Student: The target is a two-component system response regulator from Bacteroidota.

Target sequence: MEILVIDDKQSLSELVAQFLGQSYQVTTKENGLEALTWLQKGNLPDLIITDLEMPEMDGFVFIEKVKGSGLFSDIPIIVLSCRESSADRIKCLKLGAQDYMVKPFNPEELLIRVDKLIMQ

Starting nanobody, numbered sequentially along the chain: QVQLQESGGGLVQAGGSLRLSCAASGFTSSIPIMGWYRQAPGKEREFVAAIFSDGTIFYADSVKGRFTISRDNAKNTVYLQMNSLKPEDTAVYYCAALVREGGREPEYWGQGTQVTVSS

Co-folded model of the target and the binder:
């Protein structure tokens, strides 16, 4: 089972990859454009974790492109963001994200949410 | 001004110990995550250990049981006790802080401290 993690903060993406890597294969990308390019090369993860504020292509645009694609729309997405507003959460859920977590996060909680979505 | 200052690196023989310190200054709020990362010559930077302000701790598998991270929240200082050192632990060790500033999450890095483990 493979997880794609998208975050431009290298310290955070490496931490998340190490923690989830105990149970899953993890690929990291630094922005939505690199992540979308990776998907378009035929890589299909079982789950995506994405930040919202990223260079090149932000997470809102990334979610919209993935969920609008016939090939990728079934891949569950968890948003992991420092944005706390209900408006941002609602926007992501309407775009098709399955879950939304606010940074700073508890890694054990993140794993639980990942496990639940992958086991569906 | 925001600064992360590492200290405690040096040369040590295999099986030895070192203790790294990282003092954080100039931050206006608490730092939810502090951690240690390392980079050997010609390799990508890799995660070593992290500690959250609530005391939650994670280690890379390669250092579990040998390294201990701790934090003094009052001083915004993180420590890495490195025991049973191996030549493959040789690297520049960087302190990192991941903070929350409004709707942003800037990361800060120290200058690094060299750890060299001779066989």
């Amino acid at each position: 089972m493979e997880i794609l993690v998208i975050d431009d903060k290298q310290s955070l993406s490496e931490l998340v990859a190490q923690f989830l890597g105990q149970s899953y294969q993890v690929t990291t990308k630094e922005n939505g454009l690199e992540a979308l390019t990776w998907l378009q090369k035929g890589n299909l993860p079982d789950l995506i974790i994405t930040d919202l504020e990223m260079p090149e292509m932000d997470g809102f645009v990334f979610i919209e492109k993935v969920k609008g694609s016939g090939l990728f729309s079934d891949i569950p997405i968890i948003v992991l963001s420092c944005r706390e507003s209900s408006a941002d959460r609602i926007k992501c859920l309407k775009l098709g994200a399955q879950d939304y977590m606010v940074k700073p996060f508890n890694p054990e909680e993140l794993l639980i949410r990942v496990d639940k979505l992958i086991m569906q | 001004q925001v600064q992360l200052q590492e200290s405690g690196g040096g040369l040590v023989q295999a099986g030895g110990s070192l203790r790294l310190s990282c003092a954080a200054s100039g931050f206006t709020s608490s730092i939810p995550i502090m951690g240690w990362y390392r980079q050997a010559p010609g390799k990508e930077r890799e995660f070593v250990a992290a500690i959250f302000s609530d005391g939650t701790i994670f280690y890379a598998d390669s250092v579990k049981g040998r390294f201990t991270i701790s934090r003094d929240n009052a001083k915004n200082t993180v420590y890495l006790q490195m025991n049973s050192l191996k030549p493959e632990d040789t690297a520049v060790y960087y302190c990192a802080a991941l903070v929350r500033e409004g709707g942003r999450e800037p990361e800060y890095w120290g200058q690094g401290t060299q750890v060299t483990v001779s066989s």

Tutor: Every structure here is predicted, and every verdict on binding is drawn from those predictions rather than from measurement.

Student: Quick sanity check on A50F with E105D in the binder: gain, loss, or wash?

Tutor: A predicted wash, so the starting design remains the template, our running best. Binder F50 rests against target L15, as alanine did. The shorter D105 keeps the salt bridge to target K103 and adds one to K9. Other contacts shift both ways: binder F52, for instance, trades target P107 for P104.

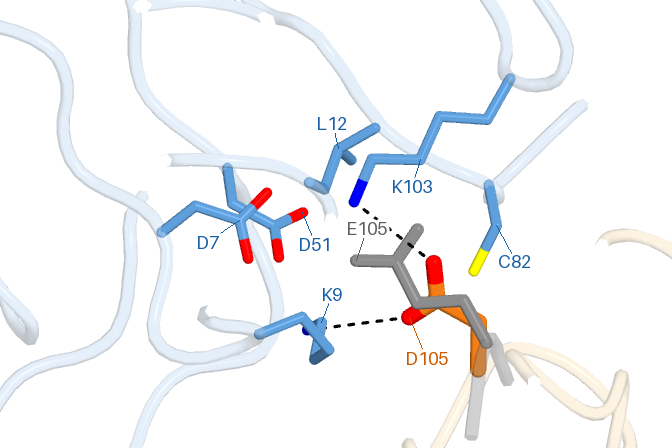
Binder E105D near target K9, D51 and K103, with the old side chain gray, the new one orange and target residues blue. In every panel, a dashed line is a polar contact in that particular model; a bond that most other predictions lack is treated as absent in the text.

Student: In the computational model, does E105D alone tighten or loosen the complex?

Tutor: It tightens the modelled complex greatly, and this mutant becomes the template. The CDR3 aspartate pairs with both target K9 and K103, which probably outweighs its closeness to the target's acidic D7 and D51. Binder F52 also gains target F105. The previous mutant differs only by A50F, so that bulky CDR2 replacement evidently cancels the benefit.

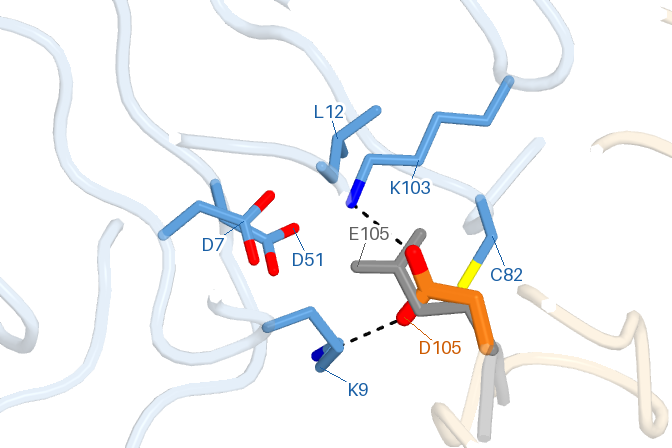
Binder E105D among target D7, K9, D51, C82 and K103.

Student: Would swapping the template for the D54Y, D105I mutant improve our hit?

Tutor: No, it is a large predicted setback, with no reliable placement on the target. Isoleucine cannot form the salt bridges that binder D105 makes with the target lysines. That seems the likelier cause, since D54 in CDR2 has no steady partner, but the replacements are not separated.

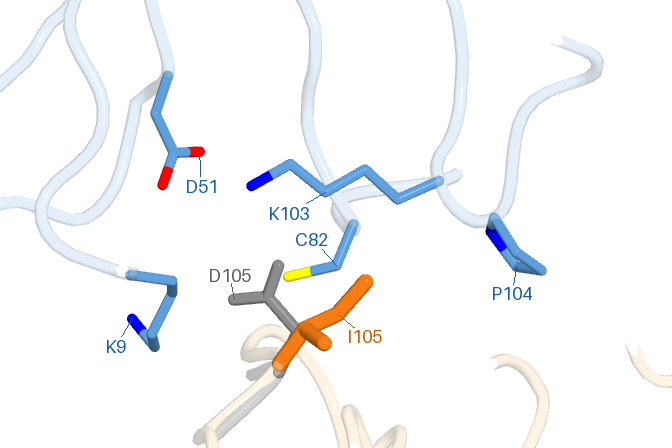
Binder D105I beside target K9, C82 and K103.

Student: Does the F52Y, F58Y mutant still hold onto the target as well as the template?

Tutor: No, it is predicted to hold on far less well. In CDR2, Y52 keeps target L15 and P107 but loses F105, while Y58 keeps target F19 and exchanges Q18 and Q22 for P107. Added hydroxyls may be costly to bury against this largely nonpolar patch, though either ring could be responsible.

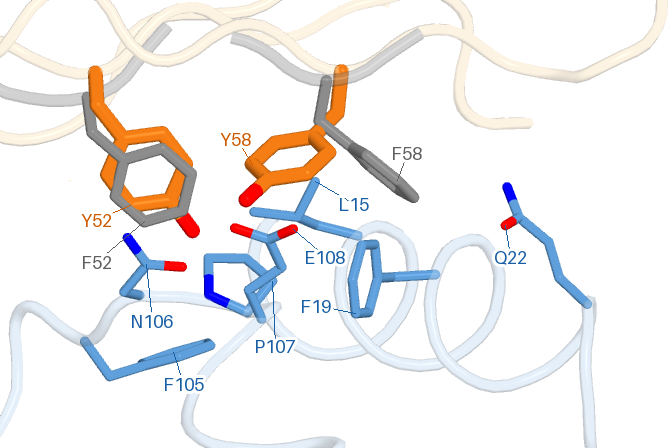
Binder F52Y and F58Y with target L15, F19, F105 and P107.

Student: What would you expect if L98V and R104G were applied to the binder?

Tutor: Expect much weaker binding, likely, and the binding mode becomes uncertain. In the template's CDR3, L98 lies against target K9 and L12, and R104 forms a salt bridge with target E53. Valine has less reach, while glycine removes the charge and may loosen the loop. Either could hurt.

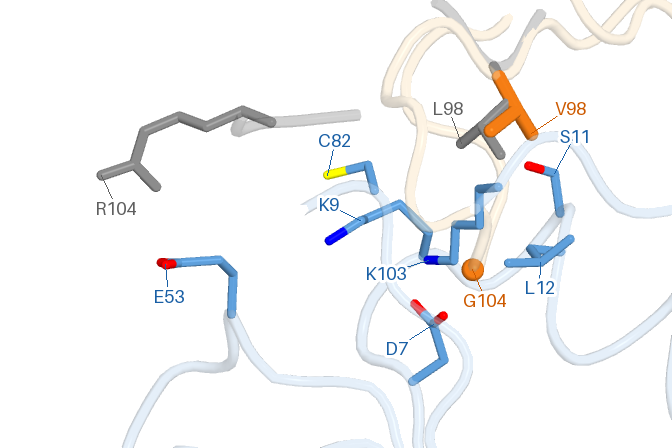
Binder L98V and R104G, laid onto the template's pose, near target K9, L12 and E53.

Student: With D105S and E107D, is binding tightened or loosened?

Tutor: Greatly loosened, by the look of the prediction, which settles on no dependable arrangement. Serine lacks the charge that suits target K9 and K103. Binder E107, also in CDR3, hydrogen-bonds to the backbone of target Q10 and S11, and a shorter aspartate may fall short of them.

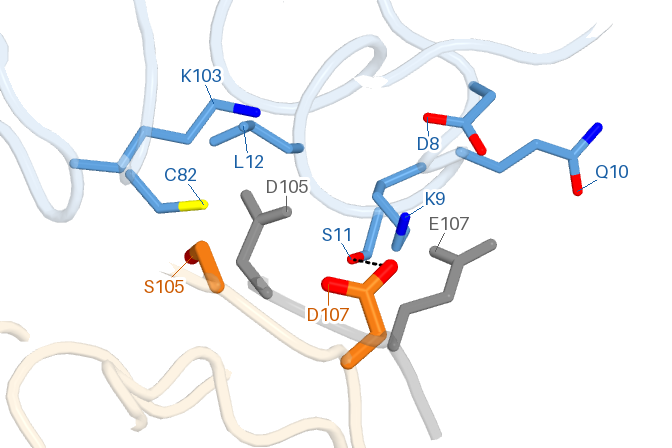
Binder D105S and E107D with target K9, Q10, S11 and K103.

Student: Quick check on A50P with T56W: gain, loss, or wash?

Tutor: A predicted loss. In CDR2, T56 only grazes the target, whereas W56 covers target L15, F19 and P107 and hydrogen-bonds to E108. Binder P50 still meets target L15. However, binder R45 loses its salt bridge to target E14, and binder F52 leaves target F105. Proline may distort the backbone, or tryptophan may crowd its neighbours.

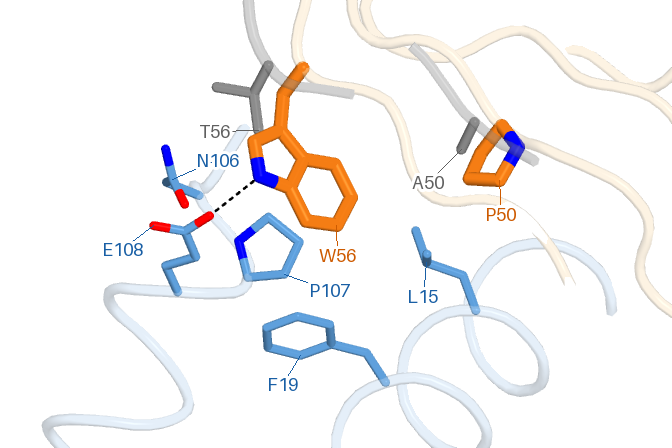
Binder A50P and T56W near target L15, F19, P107 and E108.

Student: In the model, does I33F tighten or loosen the complex?

Tutor: It loosens the modelled complex. I33 in CDR1 sits at the fringe of target L12, L15 and F105. Phenylalanine reaches that L15, but binder A50 loses it, binder F58 loses target Q18, and binder R100 loses its hydrogen bond to the target C82 backbone. The ring probably nudges the partners out of register.

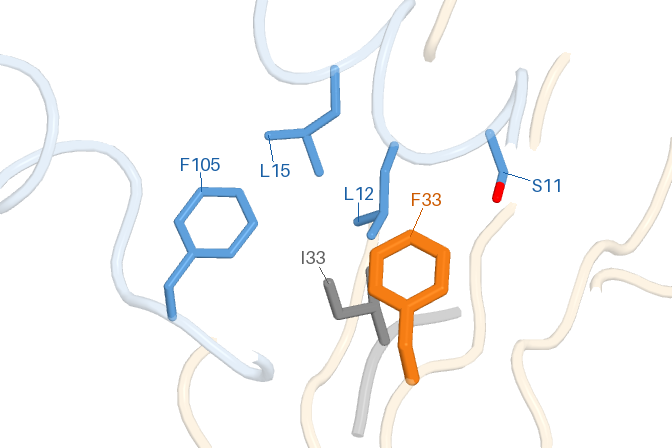
Binder I33F beside target L12, L15 and F105.

Student: Would the I33V, Y59F mutant be an improvement on the template?

Tutor: No, a severe computed setback, without a trustworthy docked position. Binder I33 makes only glancing contact and Y59 in CDR2 has no consistent partner, so the contacts do not explain this result.

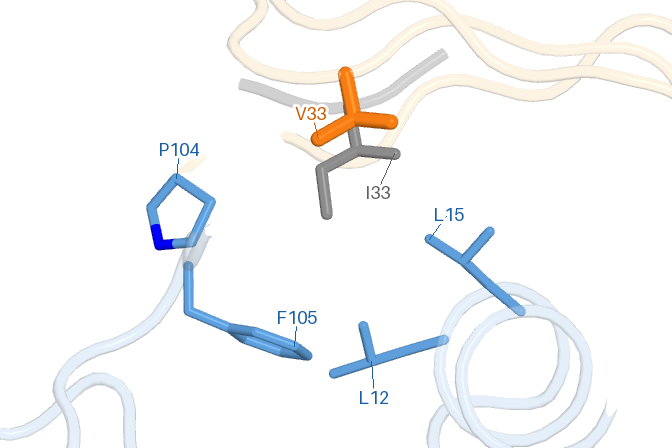
Binder I33V with target L12, L15, P104 and F105.

Student: Does the F58R mutant still hold on as well as before?

Tutor: No, its predicted hold is far weaker, and its placement is unresolved. Binder F58 lies along a target helix at Q18, F19 and Q22. A flexible, charged arginine is probably a poor substitute for a flat ring against target F19.

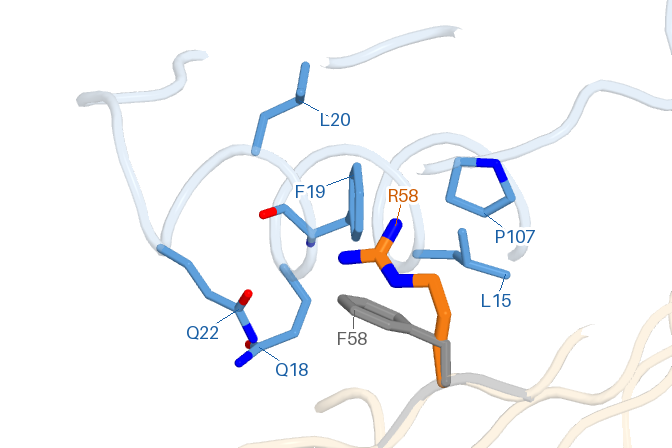
Binder F58R, laid onto the template's pose, near target Q18, F19 and Q22.

Student: What would you expect from A50V together with Y59P?

Tutor: Expect much weaker binding, probably. Binder V50 still touches target L15, and binder position 59 remains without a steady contact. Yet binder R45 loses its links to target Q10 and E14, and binder F52 loses target F105. The effect looks indirect, perhaps from proline disturbing CDR2 or from valine's extra bulk.

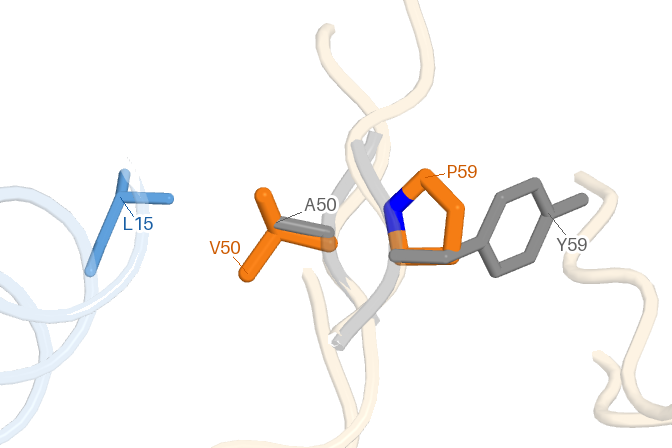
Binder A50V and Y59P with target L15.

Student: With R100S and D105E, is binding tightened or loosened?

Tutor: Sharply loosened, going by the prediction. R100 in CDR3 hydrogen-bonds to the backbone of target C82 and K103 and pairs with E84, while serine merely brushes C82. Returning binder position 105 to glutamate gives up the salt bridge to target K9. That undoes a large gain, so serine's own share is unclear.

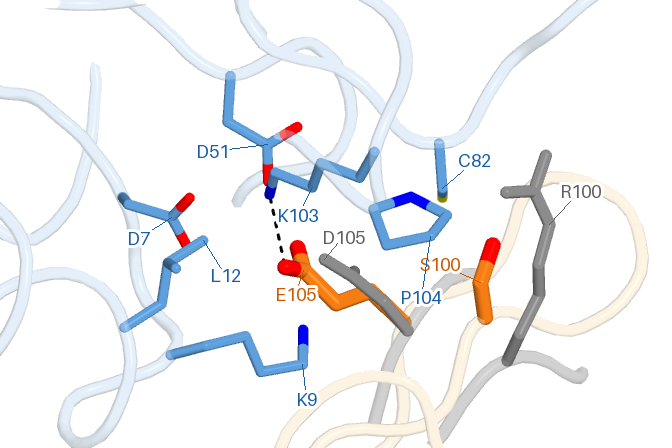
Binder R100S and D105E near target K9, C82 and K103.

Student: Quick check on P32L with G102S: gain, loss, or wash?

Tutor: A predicted gain, and both replacements join the template. L32 in CDR1 contacts target P104, as proline did, and may cover that nonpolar ring better. In CDR3, G102 skims target C82, whereas S102 has no lasting contact. Binder A50 also loses target L15, so the contacts offer no clear explanation, and neither replacement can take sole credit.

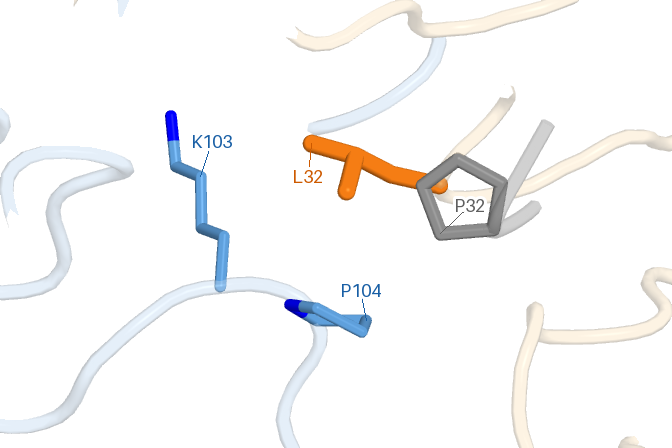
Binder P32L beside target K103 and P104.

Student: In the model, does E107I tighten or loosen the complex?

Tutor: It loosens the modelled complex drastically, leaving no convincing fit. Binder E107 rests on target K9 and hydrogen-bonds to the Q10 and S11 backbone and the S11 side chain. A carboxylate suits the exposed amides at the start of a helix, and isoleucine's side chain cannot accept those bonds, which probably explains the loss.

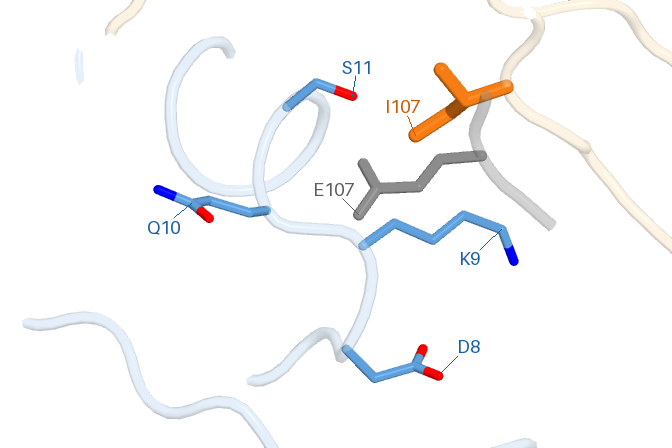
Binder E107I with target K9, Q10 and S11.

Student: Would swapping the template for the F52L mutant improve our hit?

Tutor: No, a predicted setback. Binder F52 spans target L15, F105 and P107, whereas leucine only skirts P104, F105 and N106. Binder F58 also shifts from target Q18 to P107. Being hydrophobic seems insufficient here without the ring's breadth.

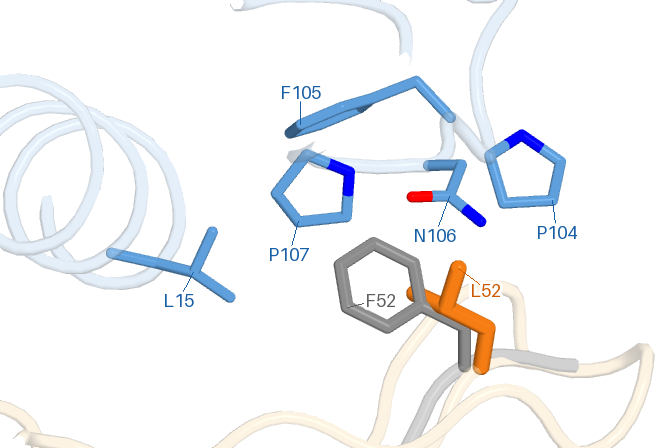
Binder F52L near target L15, P104, F105 and P107.

Student: Does the S53M, F58H mutant still hold onto the target as well as before?

Tutor: Yes, and even better in the prediction, so it becomes the template. In CDR2, M53 settles against target P104, which serine scarcely reaches. Binder H58 keeps a ring against target F19 and hydrogen-bonds to Q18, plausibly suiting this partly polar helix face. Either replacement, or both, could supply the gain.

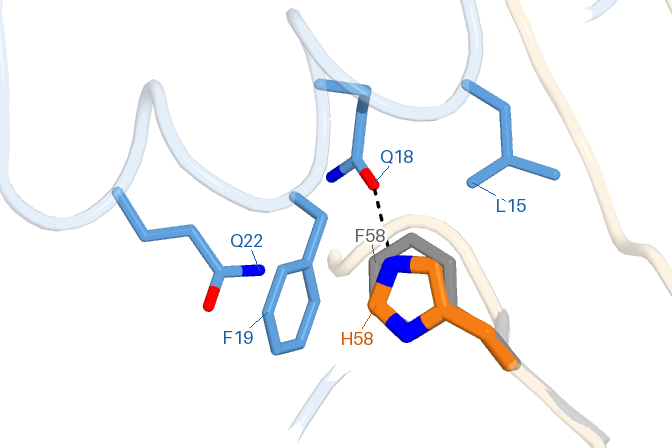
Binder F58H with target L15, Q18, F19 and Q22.

Student: Which design comes out best overall?

Tutor: The one carrying P32L, S53M, F58H, G102S and E105D, which is predicted to bind far better than the start.

Its sequence: QVQLQESGGGLVQAGGSLRLSCAASGFTSSILIMGWYRQAPGKEREFVAAIFMDGTIHYADSVKGRFTISRDNAKNTVYLQMNSLKPEDTAVYYCAALVRESGRDPEYWGQGTQVTVSS

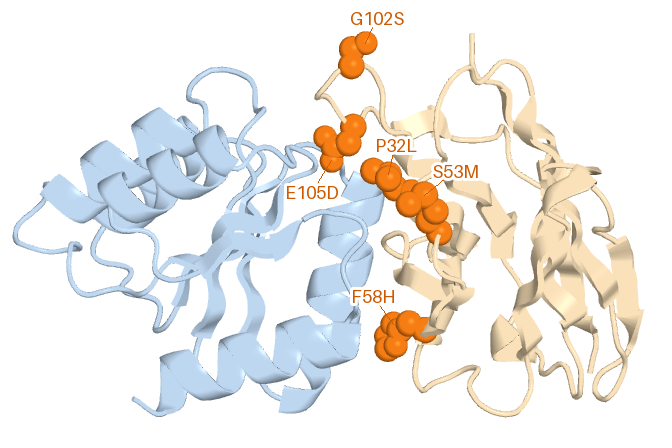
The whole final complex, with the target pale blue, the binder pale orange and side chains that differ from the start as orange spheres.

Student: What does this target want from a binder?

Tutor: The predictions favor well-placed acids in CDR3: aspartate at 105 for target K9 and K103, and glutamate at 107 for the helix start at target Q10 and S11. Binder R100 and L98 add polar and nonpolar contacts nearby, though neither is varied alone.

They also favor phenylalanine at binder 52 over target L15, F105 and P107, and histidine or phenylalanine at binder 58 against target F19. Binder L32 and M53 cover target P104, although each arrives with a second replacement. The unchanged framework residues Y37, R45, F47 and W109 line the target helix.

The predictions discourage removing those acids, placing phenylalanine at binder 33 or 50, leucine at 52 or arginine at 58. Mutants with proline at 50 or 59, or tyrosine at both 52 and 58, also fare poorly. A new contact deserves caution when it comes at the expense of existing ones.